The target was a polyhydroxyalkanoic acid system family protein from Myxococcota.

Target sequence: MKYSVKHGLADTSRVRLVVEKAYSAYEERLRDYRPSIDWTGDQQAKIGFTVMSQSVSAELEFDEQELRIDGKVPFLFRPFQGKIESVLGREMDKWLEKARNGEI

Starting nanobody, numbered sequentially along the chain: QVQLVESGGGLVQAGGSLRLSCAASGSDTIFDVVGWYRQAPGKQRDFLAVINPGGPTDYADSVKGRFTISRDNAKNTAYLQMNSLKVEDTAVYYCAALSFGLNFKQYWGQGTQVTVSS

Co-folded model of the target and the binder:
Amino acid sequence: MKYSVKHGLADTSRVRLVVEKAYSAYEERLRDYRPSIDWTGDQQAKIGFTVMSQSVSAELEFDEQELRIDGKVPFLFRPFQGKIESVLGREMDKWLEKARNGEI
Amino acid sequence: QVQLVESGGGLVQAGGSLRLSCAASGSDTIFDVVGWYRQAPGKQRDFLAVINPGGPTDYADSVKGRFTISRDNAKNTAYLQMNSLKVEDTAVYYCAALSFGLNFKQYWGQGTQVTVSS
């Protein structure tokens, strides 16, 4: 699974803030999925969670223009890759719009 | 709230068969993924079988050829047919389901005991 979007923000520190706020907002709601985020660099993170006892991880990175997410979809969810990508895109668009409008 | 309820557990002699059912109540929503798991005393919960909406299935190596997962979407029910049961199949059996249309909400049943005697 791969997702990419032009974030439209002034700099990468703004993108990092969006990622951190989005993670914090979903962490509480998704507690049962044991979410984690591990920043491997200023502009790179590894996001993990567990669904139906299957560990899922994705790598998130961004630069001055794009935010990218790359994750391997477990066999259980492979037929639903399109749905997963659609939900991810919708949620990321919501958060980026908030940041563009100054709400974050 | 949607609830998953397992049934069909019980005591069976080694070599016997049982059919477990997992019924969903409280919604017309058909789950995207349904799976079966088990937990023996003192062990972690183990994956057994999974079925996707179009019918593809996968199984743990330990149960391939003996267990068959199926589903009946009209009844919103999934099944686990267990054949050639062994004493080591003794465990609490759980079903689980996932719906992507409900923001990846996962549901777990409360479990049903299966005891295989020699």
């Amino acid at each position: 699974m791969k997702y990419s979007v032009k974030h439209g923000l002034a700099d990468t520190s703004r993108v990092r803030l969006v990622v951190e706020k989005a993670y914090s907002a979903y962490e509480e709601r998704l507690r049962d999925y044991r979410p984690s985020i591990d920043w491997t660099g200023d502009q790179q993170a590894k996001i993990g969670f567990t669904v139906m006892s299957q560990s899922v991880s994705a790598e998130l990175e961004f630069d001055e223009q794009e935010l990218r997410i790359d994750g391997k979809v477990p066999f259980l969810f492979r037929p639903f890759q399109g749905k997963i990508e659609s939900v991810l895109g919708r949620e990321m668009d919501k958060w980026l719009e908030k940041a563009r409008n100054g709400e974050i | 709230q949607v609830q998953l309820v397992e049934s069909g557990g019980g005591l069976v002699q080694a070599g016997g068969s049982l059919r477990l059912s997992c019924a969903a109540s409280g919604s017309d929503t058909i789950f995207d993924v349904v799976g079966w798991y088990r937990q023996a005393p003192g062990k972690q919960r183990d994956f057994l079988a999974v079925i996707n909406p179009g019918g593809p299935t996968d199984y743990a190596d330990s149960v391939k050829g003996r267990f068959t997962i199926s589903r009946d979407n009209a009844k919103n029910t999934a099944y686990l047919q267990m054949n050639s049961l062994k004493v080591e199949d003794t465990a609490v059996y759980y079903c689980a389901a996932l719906s992507f249309g409900l923001n990846f909400k996962q549901y777990w049943g409360q479990g049903t005991q299966v005891t295989v005697s020699s």

Every structure here was computed rather than measured, so each effect on binding is a prediction.

## Mutant 1

L98I/F100N/F104L ranked worse than the starting design. These CDR3 positions had covered a hydrophobic stretch of the target: L98 lay on V51 and F77, F100 on F77, F80, K83 and I84, and F104 on I84 and V87. The mutant had no reliable pose, so we can only suspect that losing two rings thinned that cover.

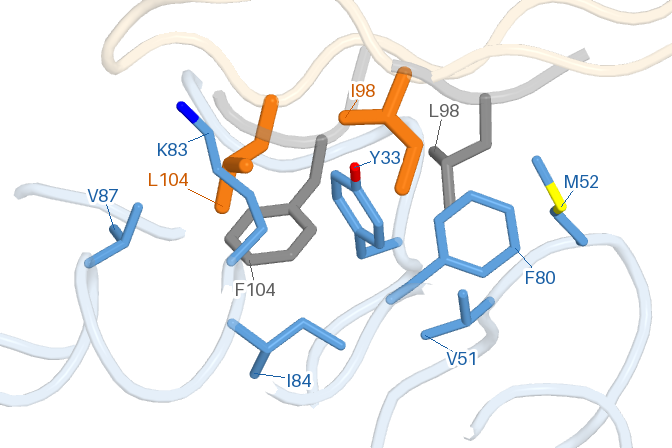
F104L and L98I near target Y33, V51, F80 and I84, with old side chains gray, new ones orange and target residues blue. Each close-up shows one of several predicted models, with close polar atoms joined by dashes; some don't hold up in repeat predictions, and the text doesn't count them.

## Mutant 2

D32N/L102Y was predicted to be advantageous and became the incumbent. In CDR1, N32 rested on target F80 as the aspartate had, without the charge. Position 102 in CDR3 had no lasting contact before or after. Binder N52 picked up target F75, while binder V50 and P53 lost contacts, leaving no clear explanation for the gain.

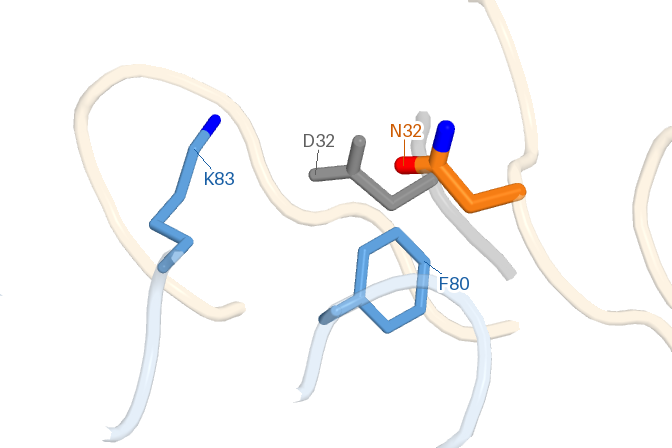
D32N beside target F80 and K83.

## Mutant 3

V33I/N52T/P56D was inferior to the incumbent by the score. Binder V33 had touched target L76 and F80, while in CDR2, N52 hydrogen-bonded to the backbone of target F75 and P56 leaned on its ring. No dependable pose emerged, but a shortened hydrogen-bonding side chain and a charge beside that ring were both plausible costs.

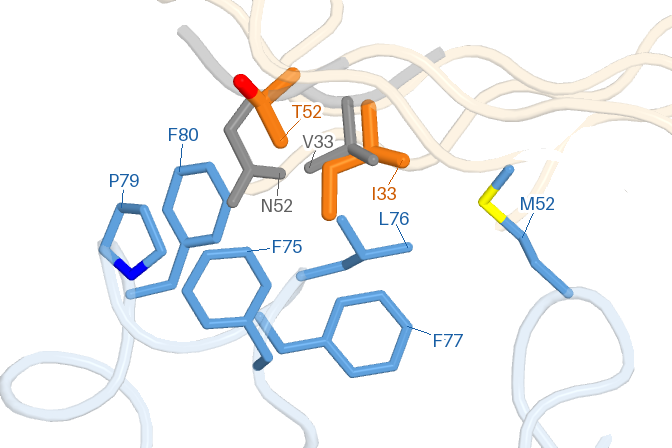
V33I and N52T among target F75, L76, P79 and F80.

## Mutant 4

V33I/Q106F ranked far worse. In CDR3, Q106 had lain against target Y33 and hydrogen-bonded to the backbone of target M52, which phenylalanine's side chain cannot do. Isoleucine also added bulk beside target L76 and F80. With the mutant's placement uncertain, we could not separate the two effects.

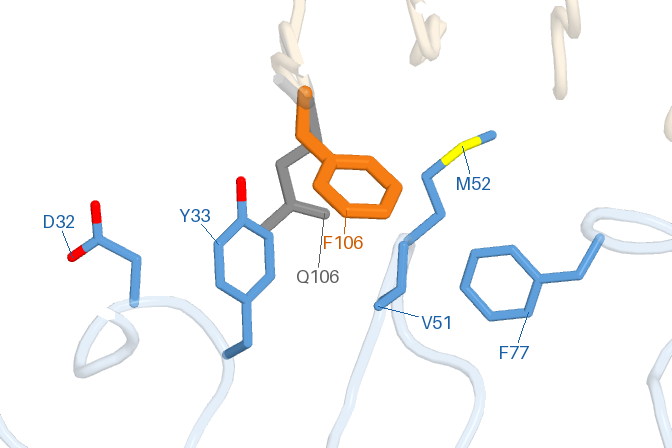
Q106F laid onto the earlier design's pose, near target Y33, V51 and M52.

## Mutant 5

A96F/F100Y/Q106L was predicted to be severely damaging. Binder A96 and Q106 had both met target M52, and F100 had met target F80 and K83. A ring in place of the small alanine may have crowded the methionine, though the model offered no trustworthy pose to check.

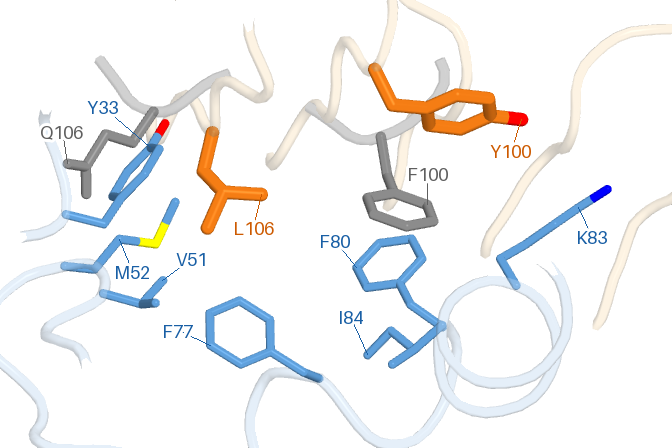
Q106L and F100Y with target Y33, M52, F80 and K83.

## Mutant 6

N52Y/A96Y/F104L was predicted to bind worse and could not be placed confidently. It put large rings where binder N52 had met target F75 and P79 and where A96 had met target M52. It also removed the F104 ring, which in the incumbent lay on target Y33, V51 and F77. Either crowding or lost contact could have contributed.

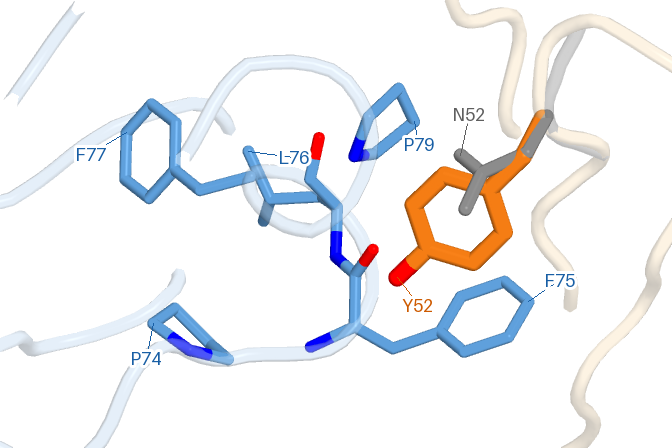
N52Y laid onto the earlier design's pose, beside target F75, L76 and P79.

## Mutant 7

G35N/P56T ranked far below the incumbent. G35 in CDR1 had only grazed target M52, and P56 had rested on target F75. The pose was unresolved. Giving glycine a side chain might have obstructed the methionine, and replacing proline might have altered the CDR2 turn.

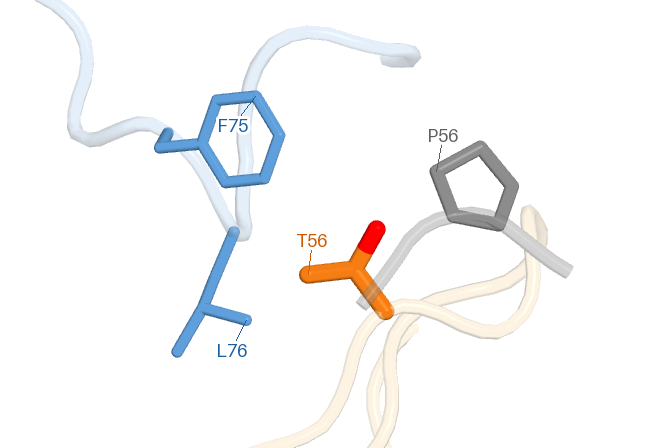
P56T next to target F75 and L76.

## Mutant 8

By the score, T57I/F100Y was inferior. T57 in CDR2 had scarcely reached target F75, whereas F100 sat against target F80 and K83. Tyrosine keeps the ring but adds a hydroxyl that may have lacked a partner. Without a credible pose, that remained a guess.

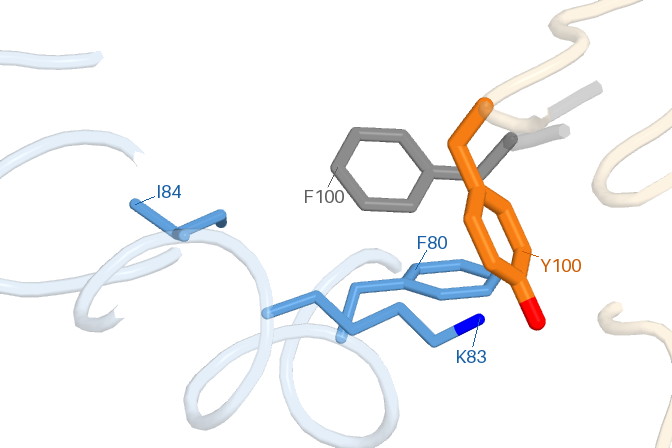
F100Y near target F80, K83 and I84.

## Mutant 9

V50N/F100P was predicted to be damaging, and its pose was uncertain. V50 in CDR2 had given target F75 a nonpolar neighbor, which became a polar amide. Proline removed the ring facing target F80 and K83 and would also constrain CDR3. Both swaps seemed poorly suited to an aromatic surface.

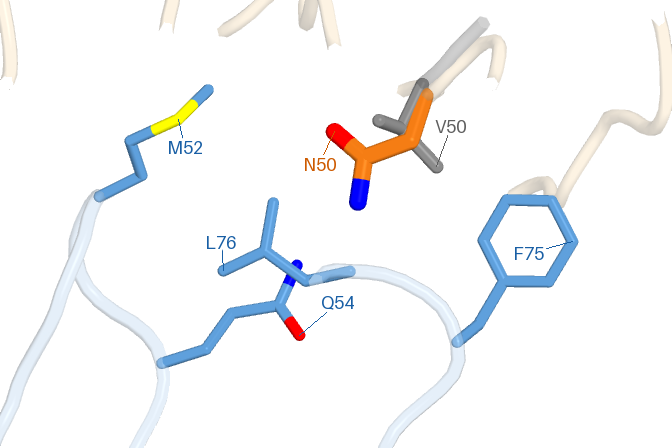
V50N among target M52, Q54, F75 and L76.

## Mutant 10

T57I/L98V ranked worse. Binder T57 was peripheral, but L98 had reached into a hydrophobic cluster of target V51, M52, L76 and F77. Valine is one carbon shorter and may have fallen short, although no convincing pose was available to show it.

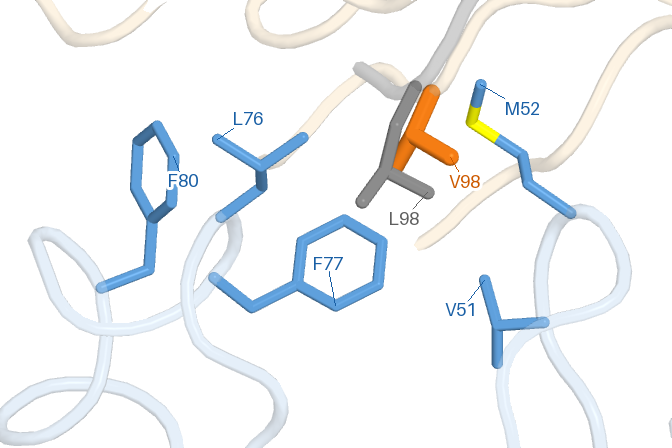
L98V facing target V51, M52, L76 and F77.

## Mutant 11

N32V/F100E was predicted to bind worse. V32 kept the contact with target F80 and added P79. E100 formed a salt bridge with target K83 but gave up F80, and framework W108 lost target S53. An exposed charge pair may have been poor payment for an aromatic contact.

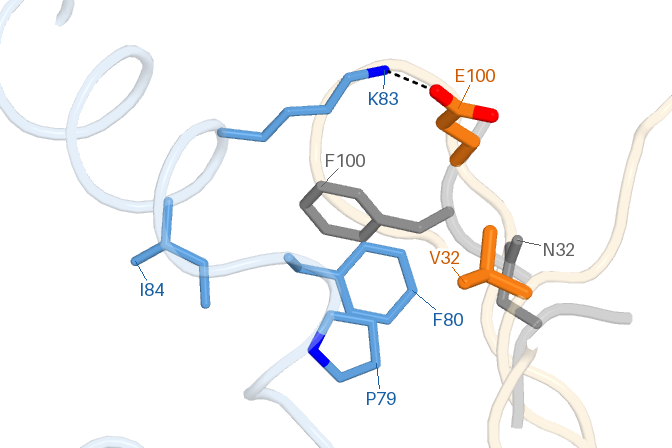
F100E and N32V with target P79, F80 and K83.

## Mutant 12

N52R/L98A was far inferior by the score, with no settled pose. A long, charged arginine replaced the asparagine bonded to the backbone of target F75. Alanine removed most of the side chain that had met target V51, M52, L76 and F77, probably leaving a gap.

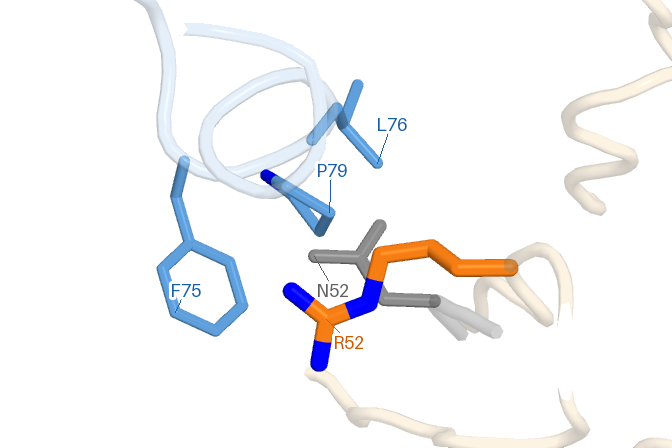
N52R beside target F75, L76 and P79.

## Mutant 13

V50F/N52V was predicted to be tolerated, ranking about level, and the incumbent stayed. Binder F50 touched target M52, Q54 and L76 as well as F75. Binder V52 still lay on target F75 and P79 but lost the backbone hydrogen bond. The broader nonpolar contact may have offset that loss.

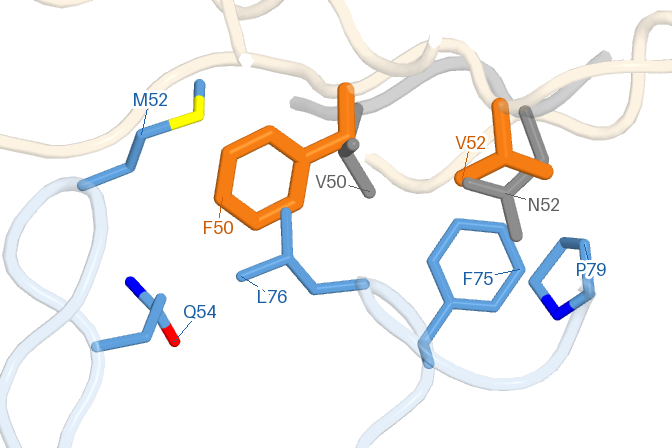
N52V and V50F among target M52, Q54, F75, L76 and P79.

## Mutant 14

D58K/F104I ranked better and became the incumbent. The pose shifted. In CDR2, D58 had lain on target F75, whereas K58 only brushed target S53, Q54 and L76. Position 104 moved from target Y33, V51 and F77 to the helical I84 and V87, a natural match for isoleucine.

Binder N52 now bonded to the backbone of target L76, and framework F47 reached target S53, while framework Y37 lost its bond to target M52. With so much rearranged, neither swap could take the credit alone.

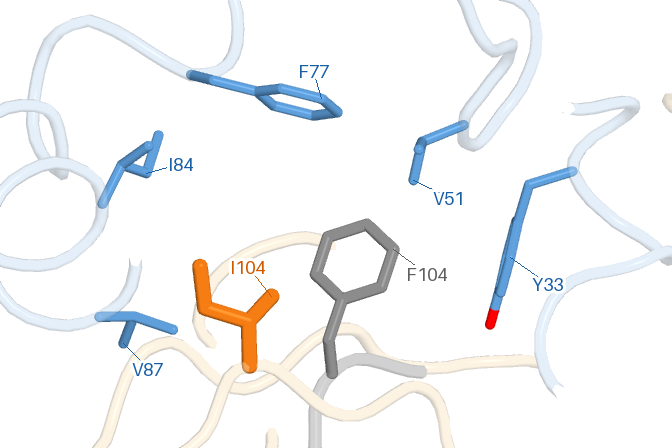
F104I with target Y33, V51, F77, I84 and V87.

## Mutant 15

L98F/Y102H ranked worse. In the new incumbent, Y102 lay against target R90 and hydrogen-bonded to it through both backbone and side chain. H102 held no steady contact, and binder N103 lost its bond to R90 too. F98 kept target V51 and F77 but lost M52. Losing the hold on the arginine was a likely cost, though it was not tested alone.

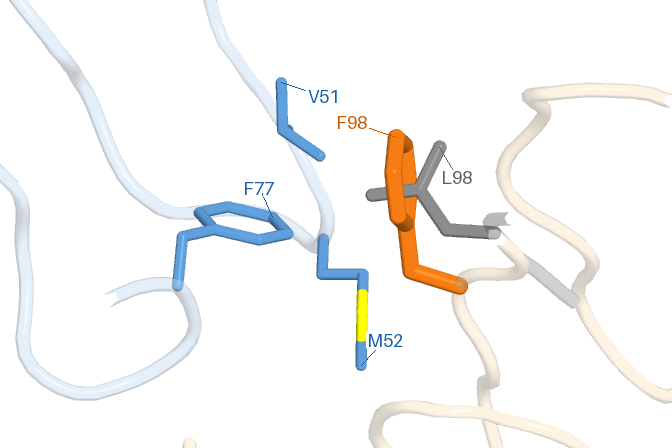
L98F against target V51, M52 and F77.

## Mutant 16

N32I/N52V/N103Q was predicted to bind far worse and gave no reliable pose. Binder N32 had touched target F80, N52 had bonded to the backbone of target L76, and N103 to target R90. Valine at 52 had been tolerated alongside F50, but here it lacked that partner, and the lengthened amide at 103 may have disturbed a second bond.

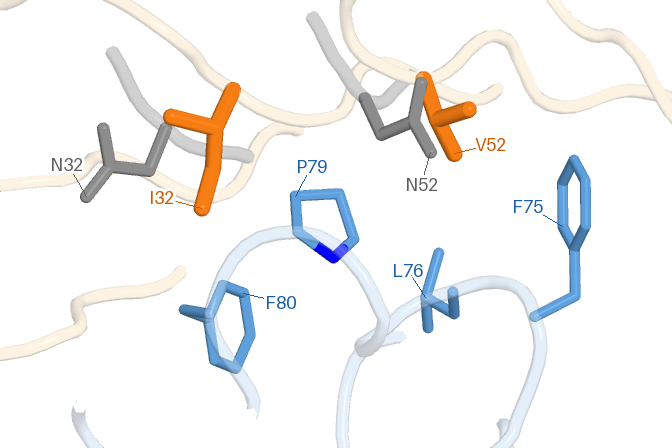
N52V and N32I near target F75, L76, P79 and F80.

## Mutant 17

V34M/P56Q/Q106F was superior by the score and took over as incumbent. Position 34 in CDR1 still barely reached target M52, and Q56 rested on target F75 as proline had. F106 gave up a hydrogen bond to target Y33 but lay against Y33, V51 and M52, a nonpolar patch suited to a ring. Binder K58 gained a hydrogen bond to target S53, while N32 left target F80.

Q106F had ranked far worse alongside V33I, so its effect may depend on the accompanying swaps or the shifted pose.

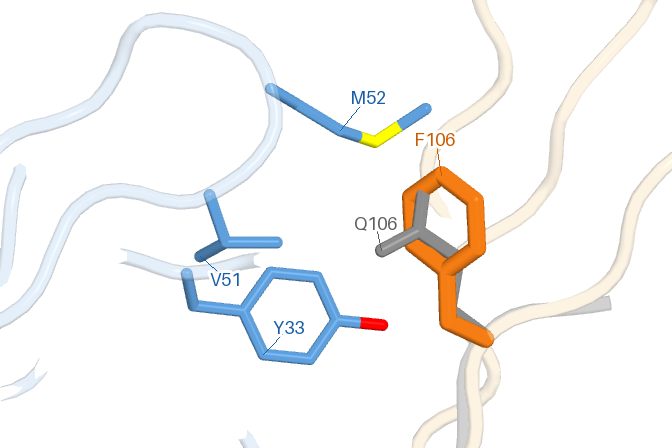
Q106F against target Y33, V51 and M52.

## Mutant 18

F100I/N103S was predicted to be damaging. I100 kept target F80 and I84 and added K83, but lost F77. S103 only skimmed target V87 and R90, without asparagine's hydrogen bond. Binder K58, I104 and F106 also lost contacts, suggesting that the smaller side chains loosened the wider fit.

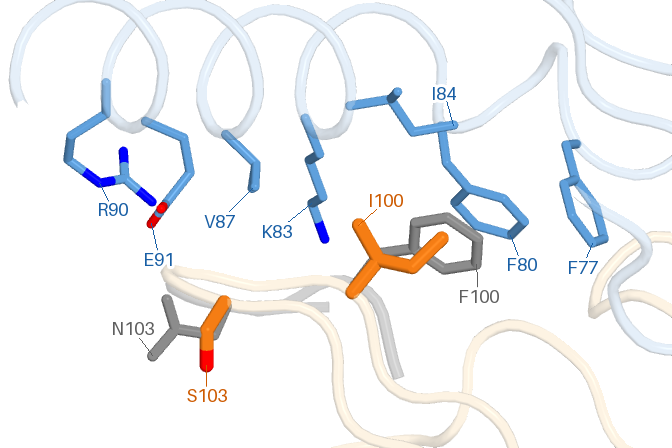
F100I and N103S along target F77, F80, I84, V87 and R90.

## What the target wanted

The best design was mutant 17, carrying D32N/V34M/P56Q/D58K/L102Y/F104I/Q106F. It ranked far better than the start, with a moderately confident predicted interface.

Final sequence: QVQLVESGGGLVQAGGSLRLSCAASGSDTIFNVMGWYRQAPGKQRDFLAVINPGGQTKYADSVKGRFTISRDNAKNTAYLQMNSLKVEDTAVYYCAALSFGYNIKFYWGQGTQVTVSS

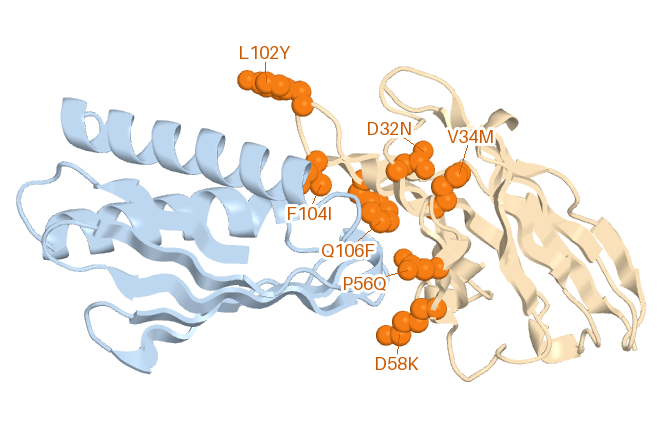
The whole final complex, with the target pale blue, the binder pale orange and side chains that differ from the start as orange spheres.

The predictions favored a hydrophobic center built largely from CDR3: leucine at 98 on target V51 and F77, phenylalanine at 100 on target F77, F80 and I84, isoleucine at 104 on target I84 and V87, and phenylalanine at 106 on target Y33, V51 and M52. Binder V33, F47 and V50 surrounded target M52, with binder P53 on target F80 and Q56 on target F75.

Around that center, they favored hydrogen-bonding side chains: binder N52 to the backbone of target L76, K58 to target S53, and Y102 and N103 to target R90.

They argued against replacing binder L98 or F100, even for a salt bridge, against enlarging binder V33, G35 or A96, and against disturbing the pair on target R90. Every such mutant ranked worse, but each carried several swaps, so these cautions apply most firmly to the combinations tried.